Target, a PAAR repeat-containing protein from Burkholderiaceae: MKEREIIYWVATVGSTTERGGRISKVSRGAEFDGFKAALVGDTVTCDDGTEAIILDGSGFAAMWADKPFALVGSRLSNGDRIATTPQTAFGIPVKEGVTIPGLFEPGYVAPRASDAGSDHV

Starting design, a 74-residue minibinder: QDSPFDIMKNNIKNLSKRMGKVIDEEEVDKKFEKMKEEFKKELKKAKSKEEKKKIVRKYSRKRFEVFQEYLKLQ

Co-folded model of the target and the binder:
């Protein structure tokens, strides 16, 4: 099988958008290369003061505080889309033919725990 | 500065618990520690921005392969 893949890099403060925005503030998240990551479901603020909600991202593949990471390609509630990211430390490799639950799926939530094994949290 | 190795390792453990799946957490720890050390060694040898990019991509794949193995995404 040929291994074609696309790596979707995590979006952060400093990410630019297709409509010309640049994210200046995120609510919270992990930090990569000195830039704080954006999370799905959180509000981000752009340089011009515009606020938007991150609609989709990494799905099941990567999470922080039970929220997927925003990625290059993620959609915003105002119709914009993340175009670039200044960090190069963390990305999600997606191979042709592989399905990742929740990837770029708006409203994706983490799987709920099953009680079948008597595990506690 | 957060480490992708630590994030993915913790994600495997947390998601396994949420799904009620029993995994060998010590094995996960050892795999990620080994990858992290190999990554550091390869980065130290890299002499260009292009070589560093290739190494980052290589280890992004390796981390995700372990993630898929434990969480059965295939």
């Amino acid at each position: 099988m040929k291994e074609r893949e696309i790596i979707y890099w995590v979006a952060t403060v400093g990410s630019t958008t297709e409509r010309g925005g640049r994210i200046s503030k995120v609510s919270r998240g992990a930090e990569f290369d000195g830039f704080k990551a954006a999370l799905v479901g959180d509000t981000v603020t752009c340089d011009d003061g515009t606020e938007a909600i991150i609609l989709d991202g990494s799905g099941f593949a990567a999470m922080w505080a039970d929220k997927p990471f925003a990625l290059v390609g993620s959609r915003l509630s105002n119709g914009d889309r993340i175009a670039t990211t200044p960090q190069t430390a963390f990305g999600i490799p997606v191979k042709e033919g592989v399905t990742i639950p929740g990837l770029f799926e708006p409203g994706y939530v983490a799987p709920r725990a099953s009680d079948a094994g008597s595990d506690h949290v | 500065q957060d480490s992708p190795f630590d994030i993915m390792k913790n994600n495997i453990k947390n998601l396994s618990k949420r799904m009620g799946k029993v995994i060998d957490e010590e094995e996960v720890d050892k795999k990620f520690e080994k990858m992290k050390e190999e990554f550091k060694k390869e980065l130290k040898k890299a002499k260009s921005k292009e070589e560093k990019k290739k190494i980052v991509r290589k280890y992004s794949r390796k981390r995700f392969e372990v993630f898929q193995e434990y969480l059965k995404l295939q």

The site combines loops and strands. The binder's N-terminus follows the target's A30–G34 loop, while helix 1 runs from the aromatic group of target F32, W64, F69 and F90 toward target D66 and P111–A113. Helix 3 crosses the target strand residues E5, I7, W9 and P93, and both helices meet target F60.

All structures and binding outcomes here are computational predictions, and none comes from an assay. Mutations are always on the binder, and each trial is built on and compared with the incumbent, the best design so far.

## Trial 1: R18I/Q68M/L71Q

R18 forms a salt bridge with target D66 and hydrogen-bonds to the backbone of target P111. Q68 grazes target V98, and L71 rests on target F60. The variant scores below the incumbent. I18 lies against target R112 but loses both those polar links, and Q71 hardly reaches target F60. Either loss could explain the drop.

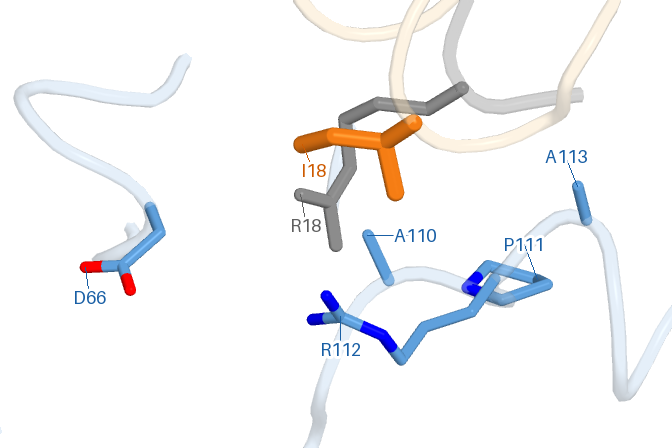
R18I beside target D66 and A110–A113, with the old side chain gray, the new one orange and target residues blue. Throughout, dashed lines are the polar contacts of just the one model drawn; the discussion ignores those that don't recur across predictions.

## Trial 2: D2E/P4W

D2 touches target A30 and W64 and hydrogen-bonds to the backbone of target E31, while P4 sits against target F32 and F90. The predicted effect is strongly negative, and the binder cannot be placed reliably. A longer acid may miss the backbone, or tryptophan may be too bulky for proline's place.

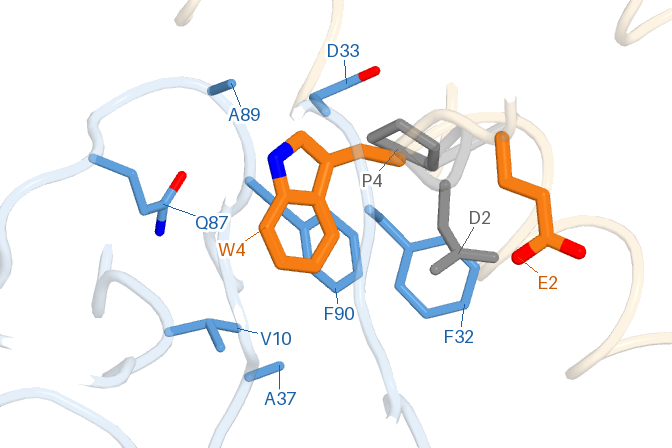
D2E/P4W near target F32, D33, A89 and F90.

## Trial 3: D2I/L15V/R57F

D2 holds the backbone of target E31, L15 contacts target F60, and R57 lies along target I7. This combination scores far below the incumbent. With no dependable pose, contacts cannot identify the cause, although isoleucine lacks aspartate's ability to accept a side-chain hydrogen bond.

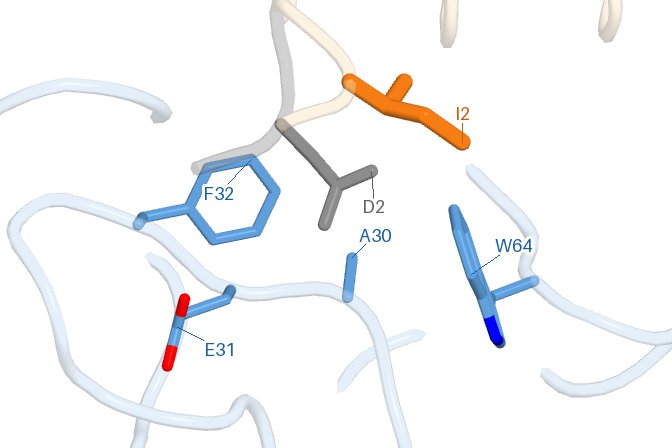
D2I, overlaid on the incumbent's pose, with target A30, E31, F32 and W64.

## Trial 4: F67L

F67, on helix 3, leans against target F60 and A61. The predicted effect is roughly neutral, and the incumbent stays. L67 only brushes those residues, while binder M8 gains contact with target A62. The ring appears dispensable, or adjustments elsewhere compensate for it.

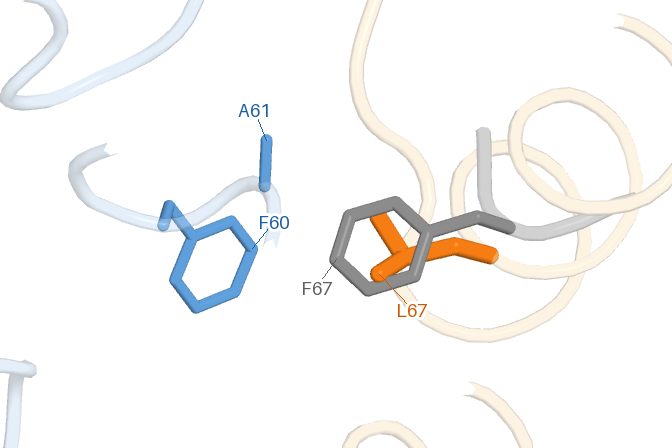
F67L next to target F60 and A61.

## Trial 5: D2N/I7V/N11P

D2 bonds to the backbone of target E31, and N11 to that of target M63. Binder I7 sits among target F32, W64, F69 and F90. The result falls far below the incumbent and yields no trustworthy pose. Proline is a plausible cause because it disrupts helices and removes the asparagine amide, but its effect is not isolated.

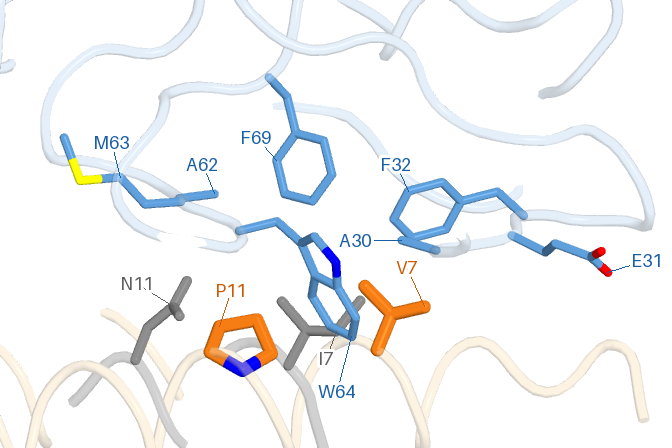
I7V/N11P with target F32, A62, M63, W64 and F69.

## Trial 6: R61M/F64I/E65K

On helix 3, R61 forms a salt bridge with target E5, F64 contacts target A61, P93 and I100, and E65 skims target K95. The predicted effect is large and negative, leaving the pose uncertain. Methionine cannot keep the salt bridge, β-branched isoleucine may fit poorly, and lysine may repel target K95.

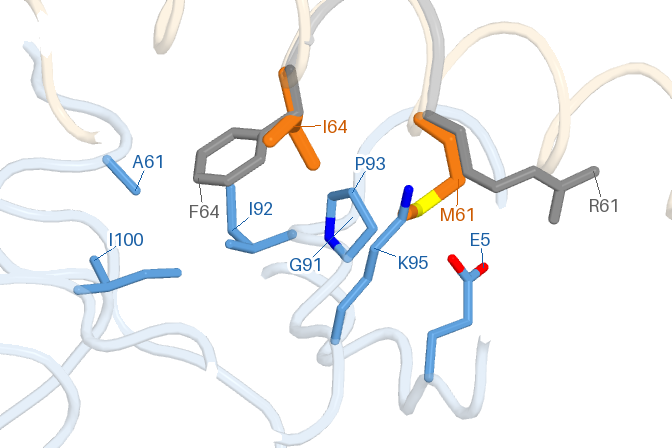
R61M/F64I, overlaid on the incumbent's pose, with target E5, A61, P93 and I100.

## Trial 7: L15V/V22R/V56L

L15 touches target F60, V56 touches target W9, and loop residue V22 has no lasting target contact. The variant scores far below the incumbent. V15 keeps its partner and R22 finds none, but L56 meets target T88 instead of W9. Distant binder D2 loses its bonds to target E31, suggesting that the mutations shift how the whole binder sits.

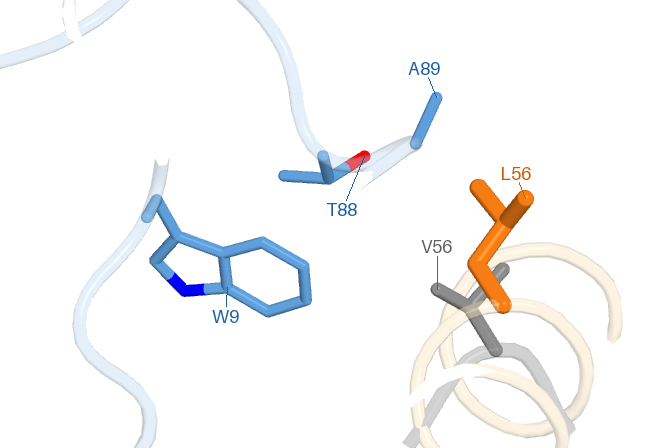
V56L among target W9, T88 and A89.

## Trial 8: P4L/I7W/Q68V

Binder P4 and I7 share the aromatic patch around target F32 and F90, and Q68 lightly touches target V98. The predicted effect is negative. L4 adds target F35 and A89, W7 adds target A62, and V68 has no steady partner. However, binder D2 loses a bond to target E31, and M8 leaves target F90. The extra bulk may displace useful neighbouring contacts.

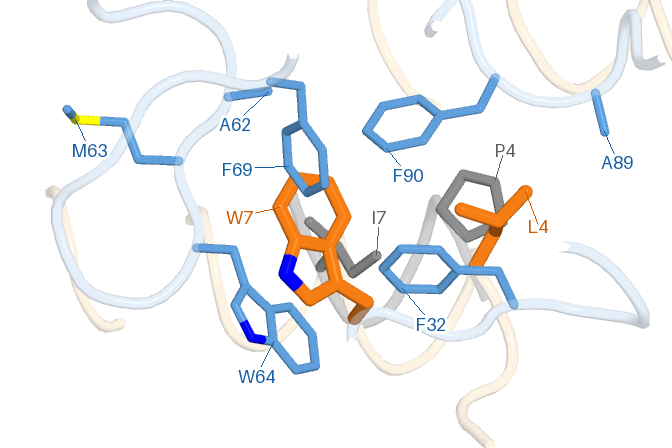
P4L/I7W against target F32, A62, W64, F69, A89 and F90.

## Trial 9: I7D/L15M/L71A

Binder I7 occupies the aromatic patch, while L15 and L71 both contact target F60. These mutations put the design far below the incumbent, with no reliable placement. Burying aspartate among aromatic rings is probably costly, and alanine offers target F60 less surface.

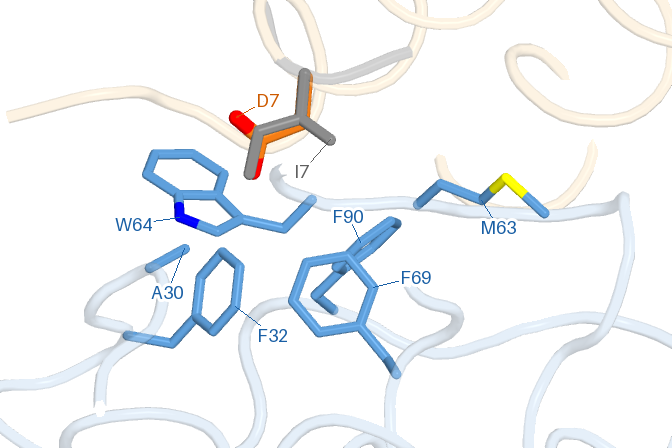
I7D, overlaid on the incumbent's pose, with target F32, W64, F69 and F90.

## Trial 10: I7Y/R18E/M19K

Along helix 1, I7 meets the target's aromatic patch, R18 pairs with target D66, and M19 touches target F60. A strongly negative predicted effect follows, and the pose is unresolved. Glutamate would face a like charge at target D66, tyrosine may crowd the patch, and lysine brings charge to a nonpolar contact.

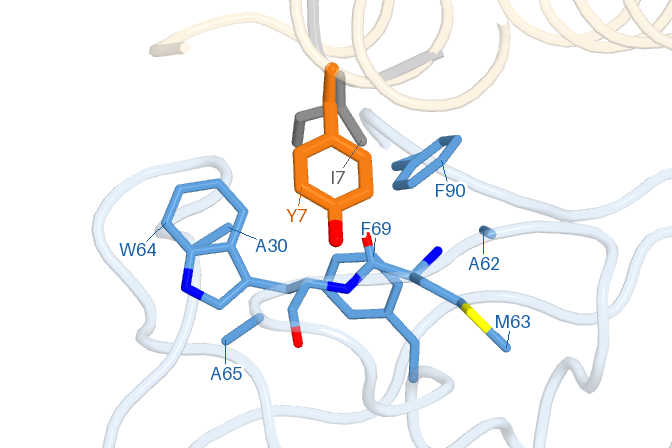
I7Y, overlaid on the incumbent's pose, with target M63, W64, F69 and F90.

## Trial 11: V22T/S60W

V22 makes no steady target contact, and S60, on helix 3, just reaches target G91 and P93. The pair scores far below the incumbent. No convincing pose emerges, but tryptophan may need more room than exists between the helix and the target strand.

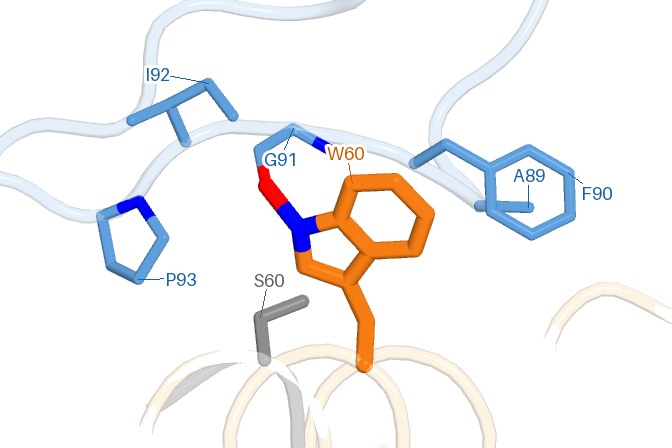
S60W facing target A89–P93.

## Trial 12: M8Q/K17R/F64M

M8 touches target F90, K17 has no regular target partner, and F64 rests against target A61, P93 and I100. The predicted effect is positive, and this variant becomes the incumbent.

Q8 keeps target F90 and adds a hydrogen bond to the backbone of target A61. M64 retains target A61 and P93, binder S60 settles against target P93, and R17 stays free of steady contact. The new bond and a more flexible side chain at binder position 64 may both help, but their contributions cannot be separated.

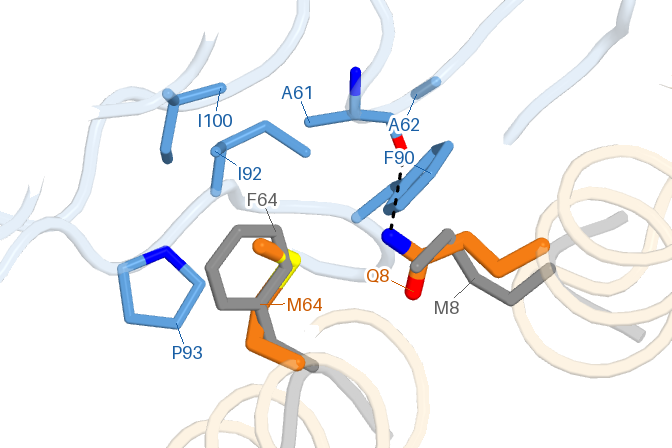
M8Q/F64M with target A61, F90, P93 and I100.

## Trial 13: Q8I/R18Y/D29E

Q8 bonds to the backbone of target A61, R18 pairs with target D66, and D29, on helix 2, lacks a steady partner. The new design scores below the incumbent. I8 contacts target A62 and F90, and Y18 contacts target F60 and P111. These contacts apparently do not repay the lost hydrogen bond and salt bridge.

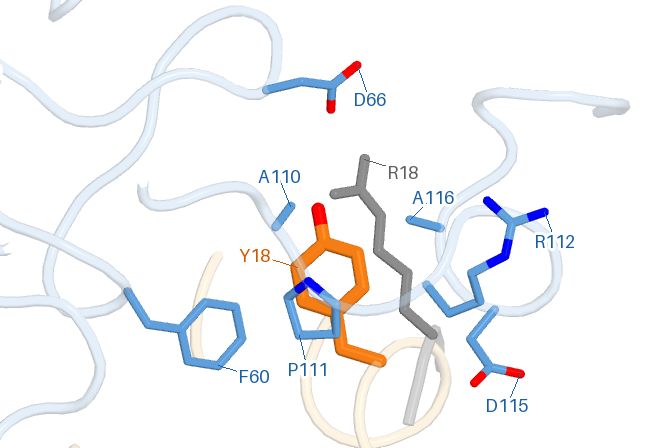
R18Y near target F60, D66, P111 and R112.

## Trial 14: D2Y/R61N

D2 bonds to the backbone of target E31, while R61 pairs with target E5 and touches target P93. The predicted effect is negative. Y2 keeps only target W64, and binder Q1 loses its bond to target D33. N61 trades the salt bridge for a hydrogen bond to target E5. Looser polar anchoring at either site is a likely reason.

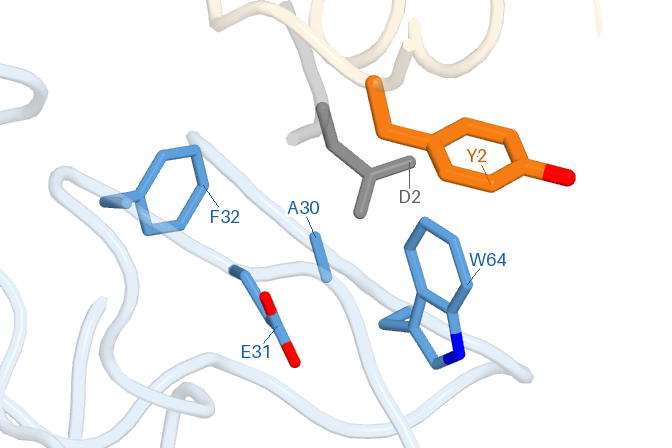
D2Y beside target A30, E31, F32 and W64.

## Trial 15: S60A

In the incumbent, S60 lies against target P93. The alanine variant scores above it and is carried forward. A60 touches the same proline, so the contacts do not explain the gain. Alanine favors helices and removes a hydroxyl from a close, largely nonpolar contact, and either property may help.

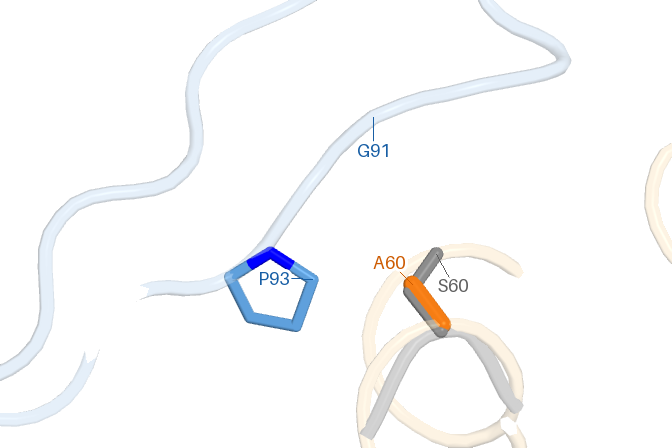
S60A opposite target G91 and P93.

## Trial 16: I7V/L71F

Binder I7 contacts target F32, W64, F69 and F90, while L71 now only grazes target F60. The predicted effect is positive, and both mutations join the incumbent.

V7 keeps the same aromatic partners, and F71 sits firmly against target F60. Binder N11 moves its hydrogen bond from the backbone of target M63 to that of target F60. Ring-to-ring contact and an easier fit in the patch are both plausible reasons, though neither mutation is tested alone.

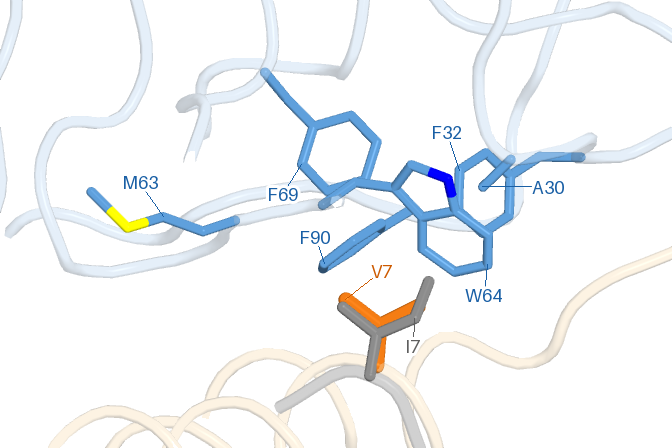
I7V among target F32, W64, F69 and F90.

## Trial 17: D2F

D2 still touches target A30 and W64 and bonds to the backbone of target E31. This single mutation scores below the incumbent. F2 keeps target W64, but the bonds to target E31 give way to a backbone bond with target D33, and binder V7 loses target F32. The small, polar aspartate probably keeps the N-terminus aligned with this loop.

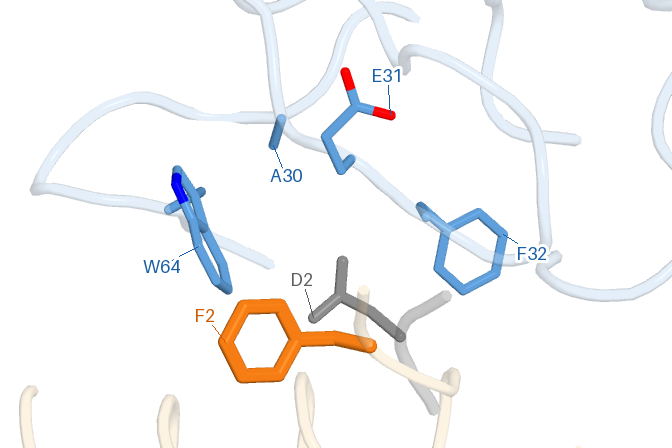
D2F with target A30, E31, F32 and W64.

## Trial 18: D2V/V7P/A60Y

D2 holds the backbone of target E31, V7 sits in the aromatic patch, and A60 meets target P93. The predicted effect is strongly negative, and no arrangement of the complex is reliable. Lost hydrogen bonding, a proline in helix 1 and crowding beside the target strand could each contribute.

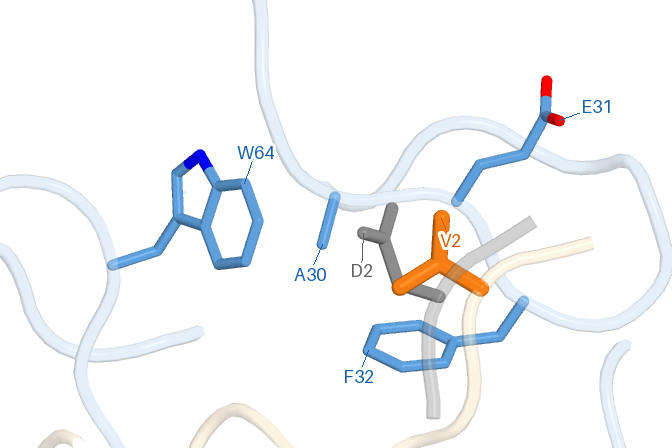
D2V, overlaid on the incumbent's pose, with target A30, E31, F32 and W64.

## Trial 19: A60F

Binder A60 contacts target P93. With phenylalanine there, the design scores far below the incumbent. The ring reaches target I7, W9, F90, G91 and P93, but binder Q1 and D2 lose hydrogen bonds to the target's E31–G34 loop. It seems to act as a wedge, gaining local contact while unseating the N-terminus.

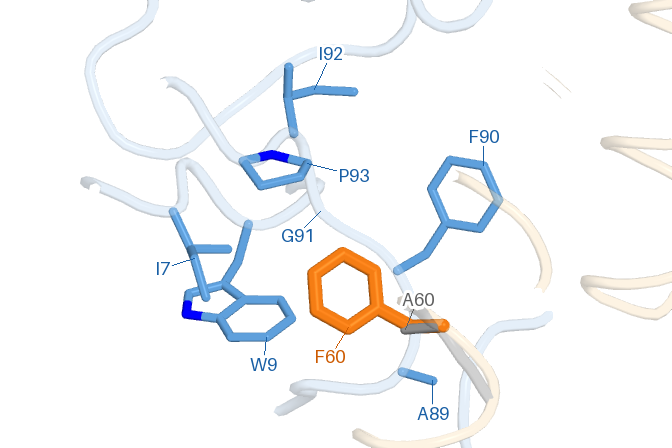
A60F, with the old binder overlaid on the new pose, near target I7, W9, F90, G91 and P93.

## The final design

The best design overall comes from trial 16. It carries I7V/M8Q/K17R/S60A/F64M/L71F, scores far above the start and has a confidently predicted interface.

Final sequence: QDSPFDVQKNNIKNLSRRMGKVIDEEEVDKKFEKMKEEFKKELKKAKSKEEKKKIVRKYARKRMEVFQEYFKLQ

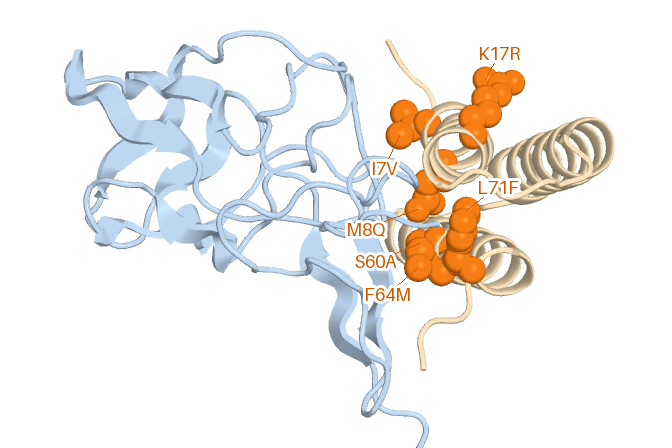
The whole final complex, with the target pale blue, the binder pale orange and side chains that differ from the start as orange spheres.

## What this target wants

The predictions favor compact nonpolar side chains where the fit is close: binder P4 and V7 against the target's aromatic patch, V56 at target W9, and A60 beside target P93. Flexible M64 suits target A61 and P93. Target F60 accepts a broader hydrophobic cover from binder L15, F67, F71 and L73, with leucine serving about equally well at position 67.

They also favor polar anchors around these contacts. Binder Q1, D2, Q8 and N11 hydrogen-bond to the target backbone, while R18 and R61 supply positive charge to target D66 and E5.

The clearest things to avoid are aromatic residues at binder positions 60 and 2, since phenylalanine alone lowers predicted binding at each. Evidence from combined mutations also argues against charge or large rings at binder position 7, proline at 7 or 11, and removal of either salt bridge. Added contact is predicted to be a poor trade when it disturbs the N-terminal hydrogen bonds.